Mutating a nanobody against a Streptomyces DUF4352 domain-containing protein

Target sequence: MSVTVVSAKYVTPAEVGTTNKPQGQYVELTLTMKDTGKSPARVMTYGNLKWEDSSTAAQDVTTLEGVGTGASLDTEYKPGQSVTGKLVLDVARKGGVLSYTYTEDPDAEAVFKVKLPSA

Starting nanobody sequence: QVKLEESGGGSVQTGGSLRLTCAASGRTSSIFAVGWFRQAPGKEREFVSGILWSGPPTGYADSVKGRFTISRDNAKNTVDLQMNSLKPEDTAIYYCAAKVPVSEGGRRGVEFYWGQGTQVTVSS

Folding the sequences together gives this model.
Amino acid sequence: MSVTVVSAKYVTPAEVGTTNKPQGQYVELTLTMKDTGKSPARVMTYGNLKWEDSSTAAQDVTTLEGVGTGASLDTEYKPGQSVTGKLVLDVARKGGVLSYTYTEDPDAEAVFKVKLPSA
Amino acid sequence: QVKLEESGGGSVQTGGSLRLTCAASGRTSSIFAVGWFRQAPGKEREFVSGILWSGPPTGYADSVKGRFTISRDNAKNTVDLQMNSLKPEDTAIYYCAAKVPVSEGGRRGVEFYWGQGTQVTVSS
């Protein structure tokens, strides 16, 4: 899998049409994901993203249900297929890095990472 | 709700083999991934192997690579762990766990559903 960050911006609840307050900070990502491998790949962003920064160890990230627009990133990709879509995440603070992994193996290298904009 | 049941545990001598099976029931279509974990007496539970519900890719802890093989049977809703070249340090209770996406209060997250465990004992 490869990922291109089309945009990343911090948003308020009103800007994305929700009354849910963030526990930390909402960030809206627009990503293009592409299967660059030789085999199909399944993506589920809302179960496999972790956030960390220099002071906070990796922790699970939640996505907001029913917010954001565009095609869903969470699907099976055949080799060469791509999707561009949006998601809104609740992260602890501005900045940091999102990591995506397939399994709970603590030694697995992330499939991809996204550096979030600094404060 | 997802329910998991482990089977295939038992006692074997060093160098032997066992095959564990994790049978899933309930809302199995909601499972994203299944993993095998183990806990030896006096130790923290540790990851052993994992597989997506749709099949590969697979993951293995370094301590079991080359000896253990995880596989899924779509028709039976089972995930198996073939354990070869067993060592005394593989002695533990083995648990399977399902990673399931959930929604709560307008948010998406995950929950893990755990089996009851099956004992594996490897004697010298």
């Amino acid at each position: 899998m490869s990922v291109t960050v089309v945009s990343a911006k911090y948003v308020t609840p009103a800007e994305v049409g929700t009354t849910n307050k963030p526990q930390g900070q909402y960030v809206e990502l627009t990503l293009t994901m592409k299967d660059t491998g030789k085999s199909p790949a399944r993506v589920m962003t809302y179960g496999n993203l972790k956030w960390e920064d220099s002071s906070t160890a990796a922790q699970d990230v939640t996505t907001l249900e029913g917010v954001g627009t565009g095609a869903s990133l969470d699907t099976e990709y055949k080799p060469g297929q791509s999707v561009t879509g949006k998601l809104v995440l609740d992260v602890a603070r501005k900045g940091g890095v999102l990591s995506y992994t397939y399994t709970e193996d603590p030694d697995a290298e992330a499939v991809f990472k996204v550096k979030l904009p600094s404060a | 709700q997802v329910k998991l049941e482990e089977s295939g545990g038992g006692s074997v001598q060093t160098g032997g083999s066992l095959r564990l099976t994790c049978a899933a029931s309930g809302r199995t279509s909601s499972i994203f991934a299944v993993g095998w974990f183990r806990q030896a007496p006096g130790k923290e539970r540790e990851f052993v192997s994992g597989i997506l519900w749709s099949g590969p890719p697979t993951g293995y802890a370094d301590s079991v690579k080359g000896r253990f093989t995880i596989s899924r049977d779509n028709a039976k809703n089972t995930v198996d762990l073939q354990m070869n070249s067993l060592k005394p340090e593989d002695t533990a209770i083995y648990y399977c766990a399902a990673k399931v996406p959930v929604s709560e209060g307008g948010r998406r997250g995950v929950e893990f559903y755990w089996g009851q465990g099956t004992q594996v004992t490897v004697s010298s």

The site consists mostly of target loops: Asn20 to Gln23, Met44 to Asn48, Asp60 to Glu65 and Tyr102 to Asp107. Target strands add Tyr26, Lys50 and Asp90. The nanobody, or binder, meets it with its three variable loops (CDR1 to CDR3) and some framework residues. Numbering is sequential along each chain and follows no antibody scheme.

All structures and outcomes here are computed predictions, not experimental measurements. Each design is made from, and compared with, the baseline: the best design so far.

1. Q: Binder glycine 106, in CDR3, shares a backbone hydrogen bond with target Glu65. Is glycine 106 to proline affinity-enhancing, affinity-reducing or affinity-neutral? A: Affinity-reducing, by prediction, so the starting baseline stays. No reliable pose emerges. Proline lacks an amide hydrogen and restricts the backbone, either of which could disrupt the pairing.

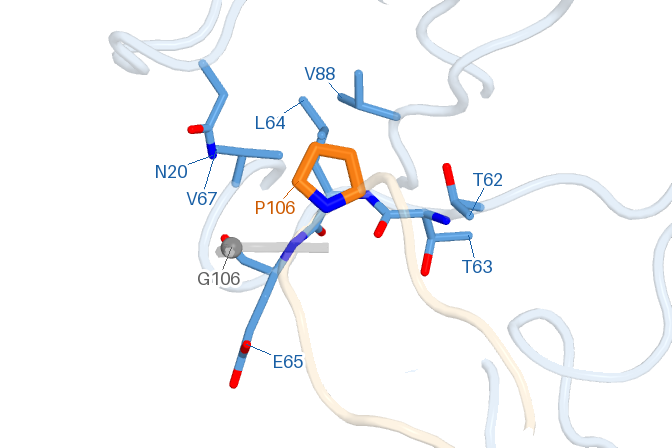
Glycine 106 to proline, overlaid on the earlier pose, with the old residue gray, the new orange, and target residues including Leu64 and Glu65 blue. In every panel, a dashed line is a polar contact in that particular model; the text goes by what most predictions agree on, which may be fewer bonds.

2. Q: In CDR3, Arg107 forms a salt bridge with target Asp90 and hydrogen-bonds to target Lys21 and Tyr26. Binder Arg108 contacts target Tyr46, Thr63 and Glu65, and binder Val110 touches target Gly47. Do arginine 107 to threonine, arginine 108 to tyrosine and valine 110 to leucine together leave affinity intact? A: No, predicted affinity drops, and the baseline stands. The binder's placement becomes uncertain. Removing arginines beside acidic residues may be costly, but no single mutation can be blamed.

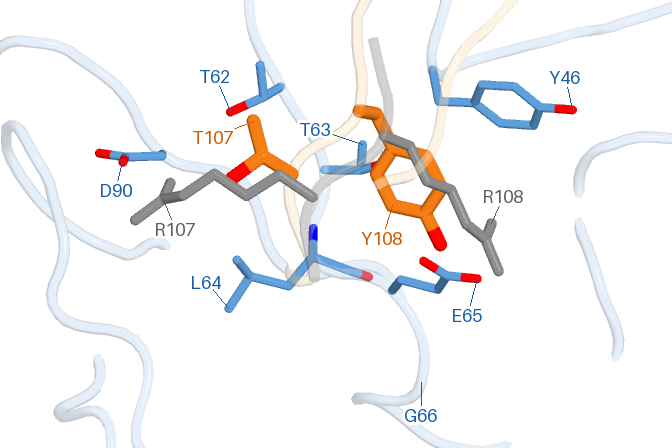
Arginine 107 to threonine and arginine 108 to tyrosine, overlaid on the earlier pose near target Tyr46, Glu65 and Asp90.

3. Q: Lys99, in CDR3, hydrogen-bonds to target Gly47 and Asn48 and forms a salt bridge with target Glu104. Say we mutate lysine 99 to glutamate: gain, loss or no real change in binding? A: A predicted loss, so lysine stays. No dependable complex results, plausibly because target Glu104 now faces a like charge.

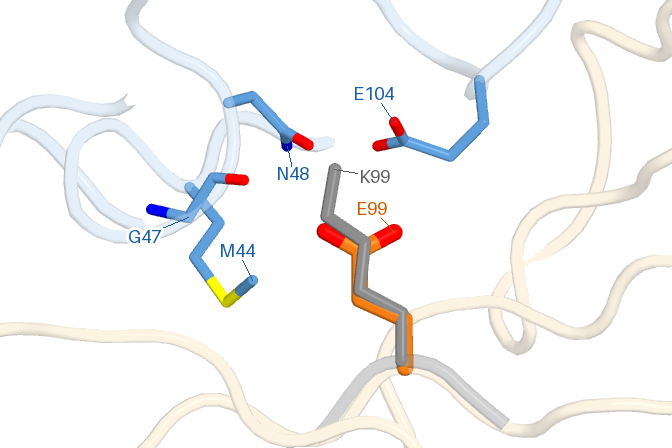
Lysine 99 to glutamate, overlaid on the earlier pose near target Gly47, Asn48 and Glu104.

4. Q: Gly50, in CDR2, only grazes target Thr103. Rate glycine 50 to aspartate: helps, hurts or neutral? A: It helps predicted binding greatly and enters the baseline. Asp50 rests against target Thr103, hydrogen-bonding to it and to the backbone of target Glu104. The carboxylate probably fills a gap and engages previously unused polar groups.

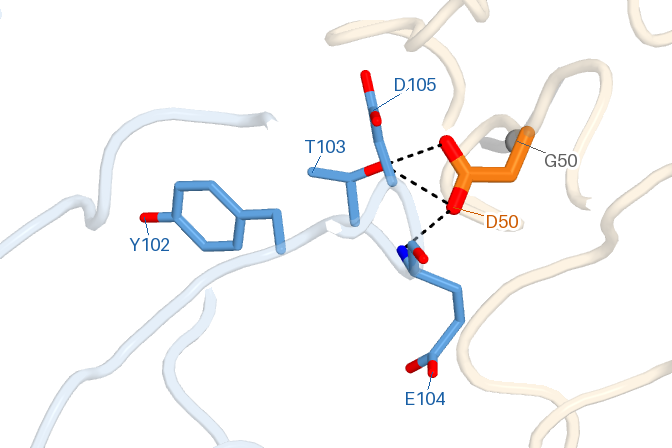
Glycine 50 to aspartate, beside target Thr103 and Glu104.

5. Q: Phe32 (CDR1) lies against target Met44 and Asn48, Pro57 (CDR2) against target Tyr102, and Pro101 (CDR3) against target Met44 and Tyr46. What would you expect from phenylalanine 32 to leucine, proline 57 to phenylalanine and proline 101 to arginine together? A: Expect stronger binding, probably; all three join the baseline. Leu32 touches target Gly47, Phe57 covers target Tyr102 and Thr103, and Arg101 lies on target Tyr46. Binder Val102 gains a backbone hydrogen bond to that tyrosine, while binder Lys99 loses its bond to target Asn48 and sits near the like charge of target Lys50. A better fit around the target tyrosines may outweigh these costs, though the credit cannot be divided.

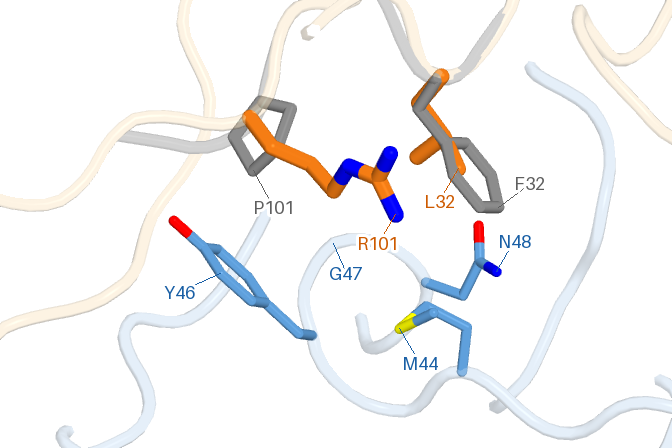
Phenylalanine 32 to leucine and proline 101 to arginine near target Met44, Tyr46 and Gly47, with the old binder overlaid on the new pose.

6. Q: Phe112, in CDR3, leans on target Glu104. Does phenylalanine 112 to leucine strengthen the binder's hold? A: No, predicted binding gets much weaker, and the baseline is unchanged. The binder cannot be placed reliably. Leucine may be a poor substitute for a broad, flat ring here.

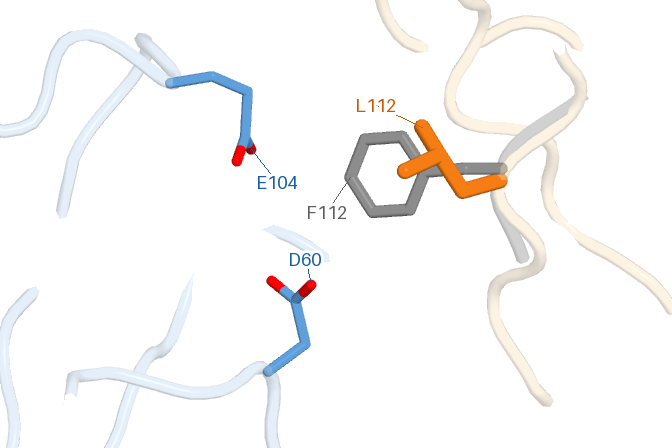
Phenylalanine 112 to leucine, overlaid on the earlier pose near target Asp60 and Glu104.

7. Q: Binder Lys99 now forms salt bridges with target Asp60 and Glu104 and still bonds to the backbone of target Gly47. Is lysine 99 to arginine affinity-enhancing, affinity-reducing or affinity-neutral? A: Strongly affinity-reducing in the prediction, so lysine remains. No convincing pose appears despite the conserved charge, suggesting that the bulkier guanidinium group fits poorly.

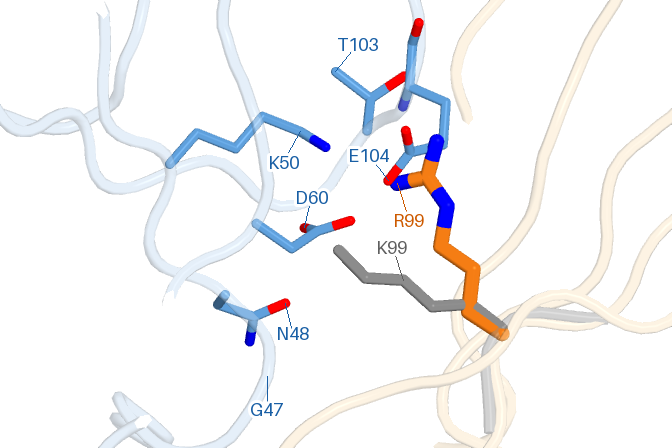
Lysine 99 to arginine, overlaid on the earlier pose near target Gly47, Asp60 and Glu104.

8. Q: Binder Asp50 hydrogen-bonds to target Thr103 and the backbone of target Glu104. Does aspartate 50 to glycine leave affinity intact? A: No, computed affinity drops sharply, and aspartate stays. The pose becomes uncertain, presumably because glycine has no side chain to make those bonds.

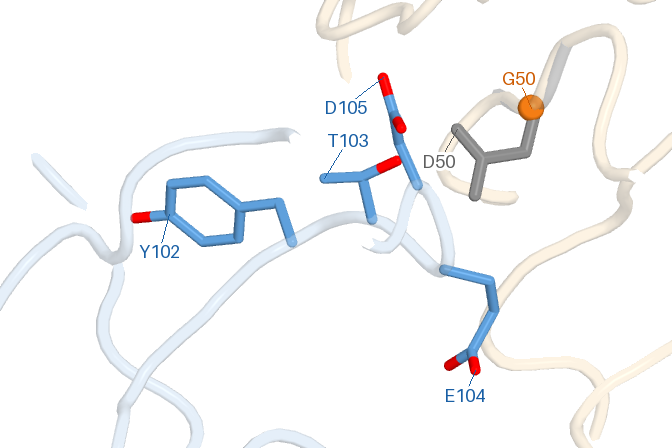
Aspartate 50 to glycine, overlaid on the earlier pose near target Thr103 and Glu104.

9. Q: Binder Phe112 rests on target Glu104. Say we mutate phenylalanine 112 to tyrosine: gain, loss or no real change? A: A predicted gain, giving a new baseline. Tyr112 packs against and hydrogen-bonds to both target Asp60 and Glu104. It likely preserves the ring's fit while adding a hydroxyl suited to these carboxylates.

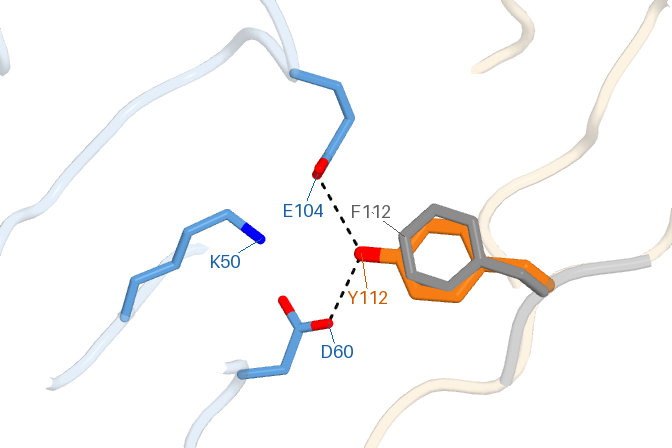
Phenylalanine 112 to tyrosine, beside target Lys50, Asp60 and Glu104.

10. Q: Binder Asp50 makes polar contacts with target Thr103 and Glu104. Rate aspartate 50 to valine: helps, hurts or neutral? A: It hurts predicted binding badly and is discarded. No trustworthy pose results. Valine's branched hydrocarbon cannot hydrogen-bond, so merely occupying the space appears insufficient.

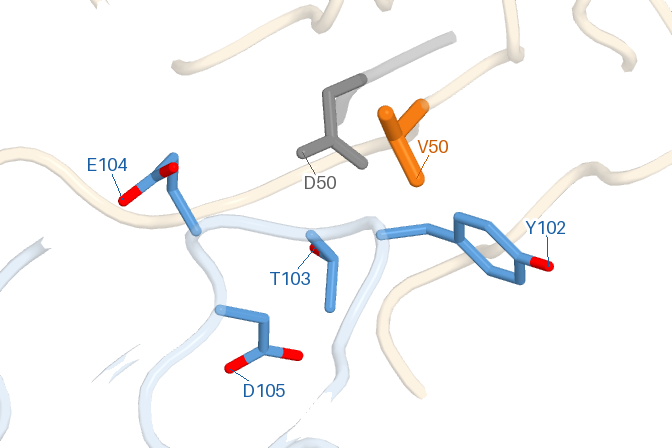
Aspartate 50 to valine, beside target Thr103 and Glu104.

11. Q: Binder Gly106 and Arg108 pair through their backbones with target Glu65 and Thr63, respectively, and the arginine also forms a salt bridge with that glutamate. Binder Tyr112 bonds to target Asp60 and Glu104. What would you expect from glycine 106 to serine, arginine 108 to isoleucine and tyrosine 112 to tryptophan together? A: Expect weaker binding, likely; the baseline holds. Both backbone pairings survive and Ser106 bonds to target Asn20, but the salt bridge disappears and Trp112 hydrogen-bonds only to target Asp60. Binder Val102 and Gly105 also lose backbone bonds to the target. These losses may explain the result, though no mutation is isolated.

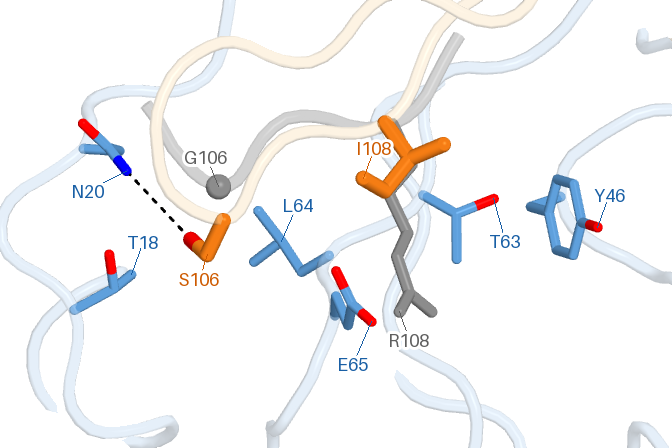
Arginine 108 to isoleucine and glycine 106 to serine, beside target Asn20, Tyr46 and Glu65.

12. Q: Gly109, in CDR3, just brushes target Tyr46. Does glycine 109 to asparagine strengthen the binder's hold? A: No, predicted binding stays roughly level, and glycine is retained. Asn109 hydrogen-bonds to target Thr62 and, through its backbone, to target Tyr46. The contacts do not explain the lack of benefit.

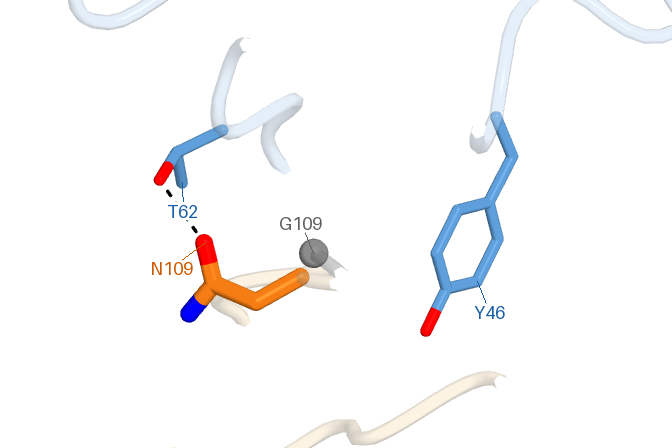
Glycine 109 to asparagine, beside target Tyr46 and Thr62.

13. Q: Binder Asp50 bonds to target Thr103 and Glu104, Ser103 in CDR3 skims target Tyr46 and Glu65, and binder Gly106 pairs with that glutamate's backbone. Are aspartate 50 to tyrosine, serine 103 to methionine and glycine 106 to glutamate jointly affinity-enhancing, affinity-reducing or affinity-neutral? A: Strongly affinity-reducing, as modelled, and none is kept. The pose is unresolved. Crowding by tyrosine or repulsion between glutamates could contribute, but the effects cannot be separated.

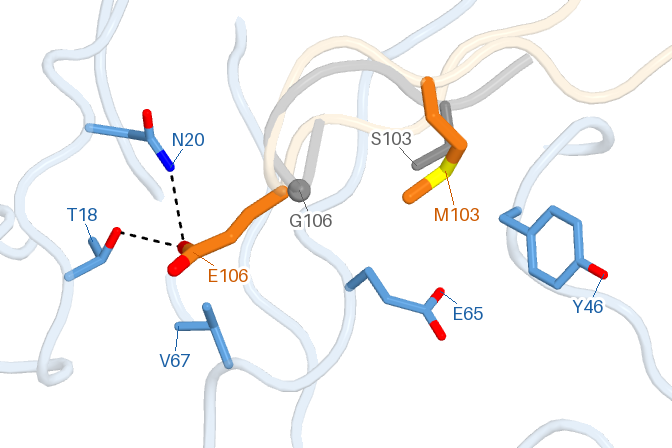
Glycine 106 to glutamate and serine 103 to methionine, beside target Asn20, Tyr46 and Glu65.

14. Q: Binder Tyr112 lies against and bonds to target Asp60 and Glu104. Does tyrosine 112 to glutamine leave affinity intact? A: No, predicted affinity falls steeply, so tyrosine stays. No reliable placement is found. A polar tip apparently cannot replace the aromatic ring.

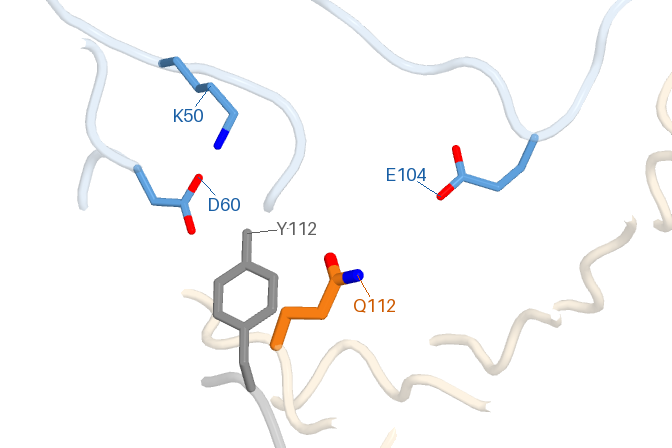
Tyrosine 112 to glutamine, beside target Lys50, Asp60 and Glu104.

15. Q: Binder Ser103 makes only glancing contact with target Tyr46 and Glu65. Say we mutate serine 103 to alanine: gain, loss or no real change? A: No real change is predicted, and the baseline keeps serine. Alanine touches the same residues just as lightly, suggesting that the hydroxyl contributes little.

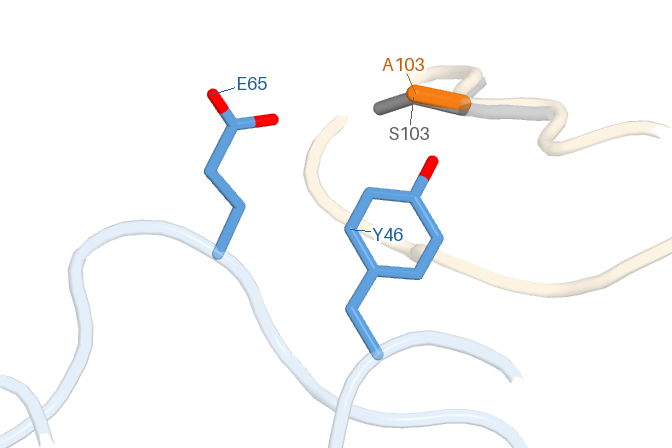
Serine 103 to alanine, beside target Tyr46 and Glu65.

16. Q: Binder Asp50 bonds to target Thr103 and the backbone of target Glu104. Rate aspartate 50 to glutamate: helps, hurts or neutral? A: It hurts predicted binding, so aspartate remains. Glu50 keeps those bonds and adds packing against target Glu104, so the contacts alone give no explanation. The longer chain may have to strain to fit.

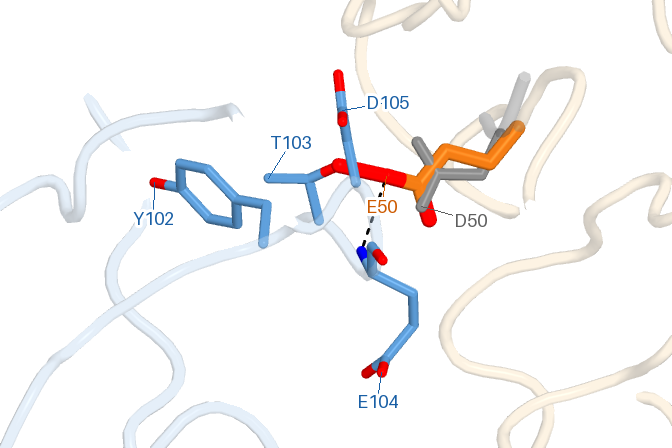
Aspartate 50 to glutamate, beside target Thr103 and Glu104.

17. Q: Leu52, in CDR2, sits against target Tyr102. What would you expect from leucine 52 to tyrosine? A: Expect stronger binding, probably; this becomes the baseline. Tyr52 keeps that contact and also touches and hydrogen-bonds to target Asn48. Binder Phe57 loses contact with target Thr103, and binder Asp62 sits near the like charge of target Asp107, but bridging two target loops plausibly outweighs both changes.

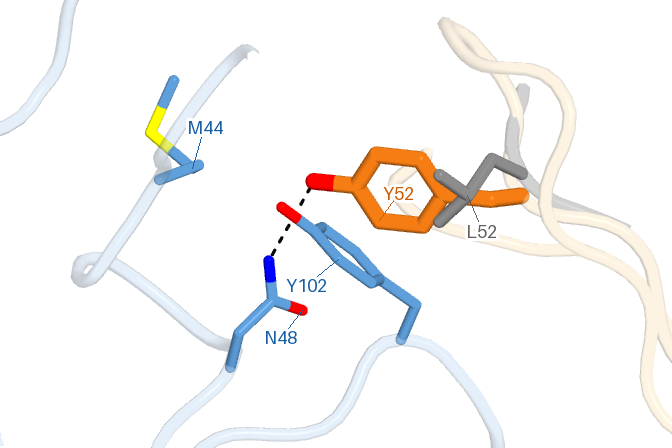
Leucine 52 to tyrosine, beside target Met44, Asn48 and Tyr102.

Design 17 is the best overall, carrying Leu32, Asp50, Tyr52, Phe57, Arg101 and Tyr112. Its interface is confidently modelled, and its predicted binding is far better than the starting nanobody's.

Final sequence: QVKLEESGGGSVQTGGSLRLTCAASGRTSSILAVGWFRQAPGKEREFVSDIYWSGPFTGYADSVKGRFTISRDNAKNTVDLQMNSLKPEDTAIYYCAAKVRVSEGGRRGVEYYWGQGTQVTVSS

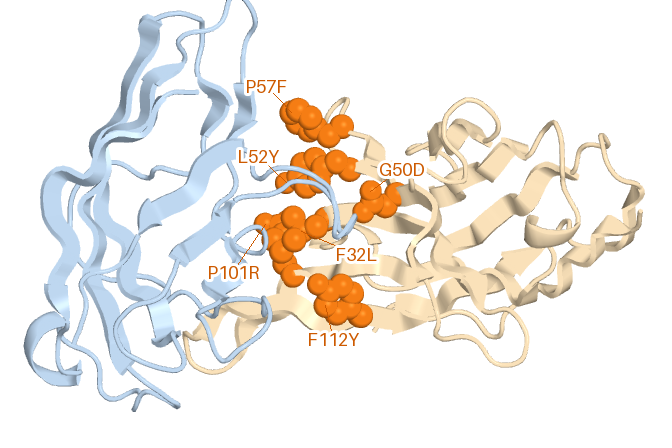
The final complex, with the target pale blue, the binder pale orange and side chains that differ from the start as orange spheres.

The predictions favor a binder that closely matches the target loop around Thr103 and Glu104. Binder position 50 does best with aspartate's short carboxylate, 99 with lysine between target Asp60 and Glu104, and 112 with an aromatic ring, preferably tyrosine. Tyrosine also suits position 52, where it links target Asn48 and Tyr102. Binder Leu32, Phe57 and Arg101 are supported only as a group. Binder Gly106, Arg107 and Arg108 supply backbone pairing and salt bridges, although neither arginine is tested alone.

Alanine at binder position 103 and asparagine at 109 make little predicted difference. The predictions favor avoiding proline at 106, glutamate or arginine at 99, leucine or glutamine at 112, and glycine, valine or even glutamate at 50. At this site, side-chain length and shape appear to matter alongside charge.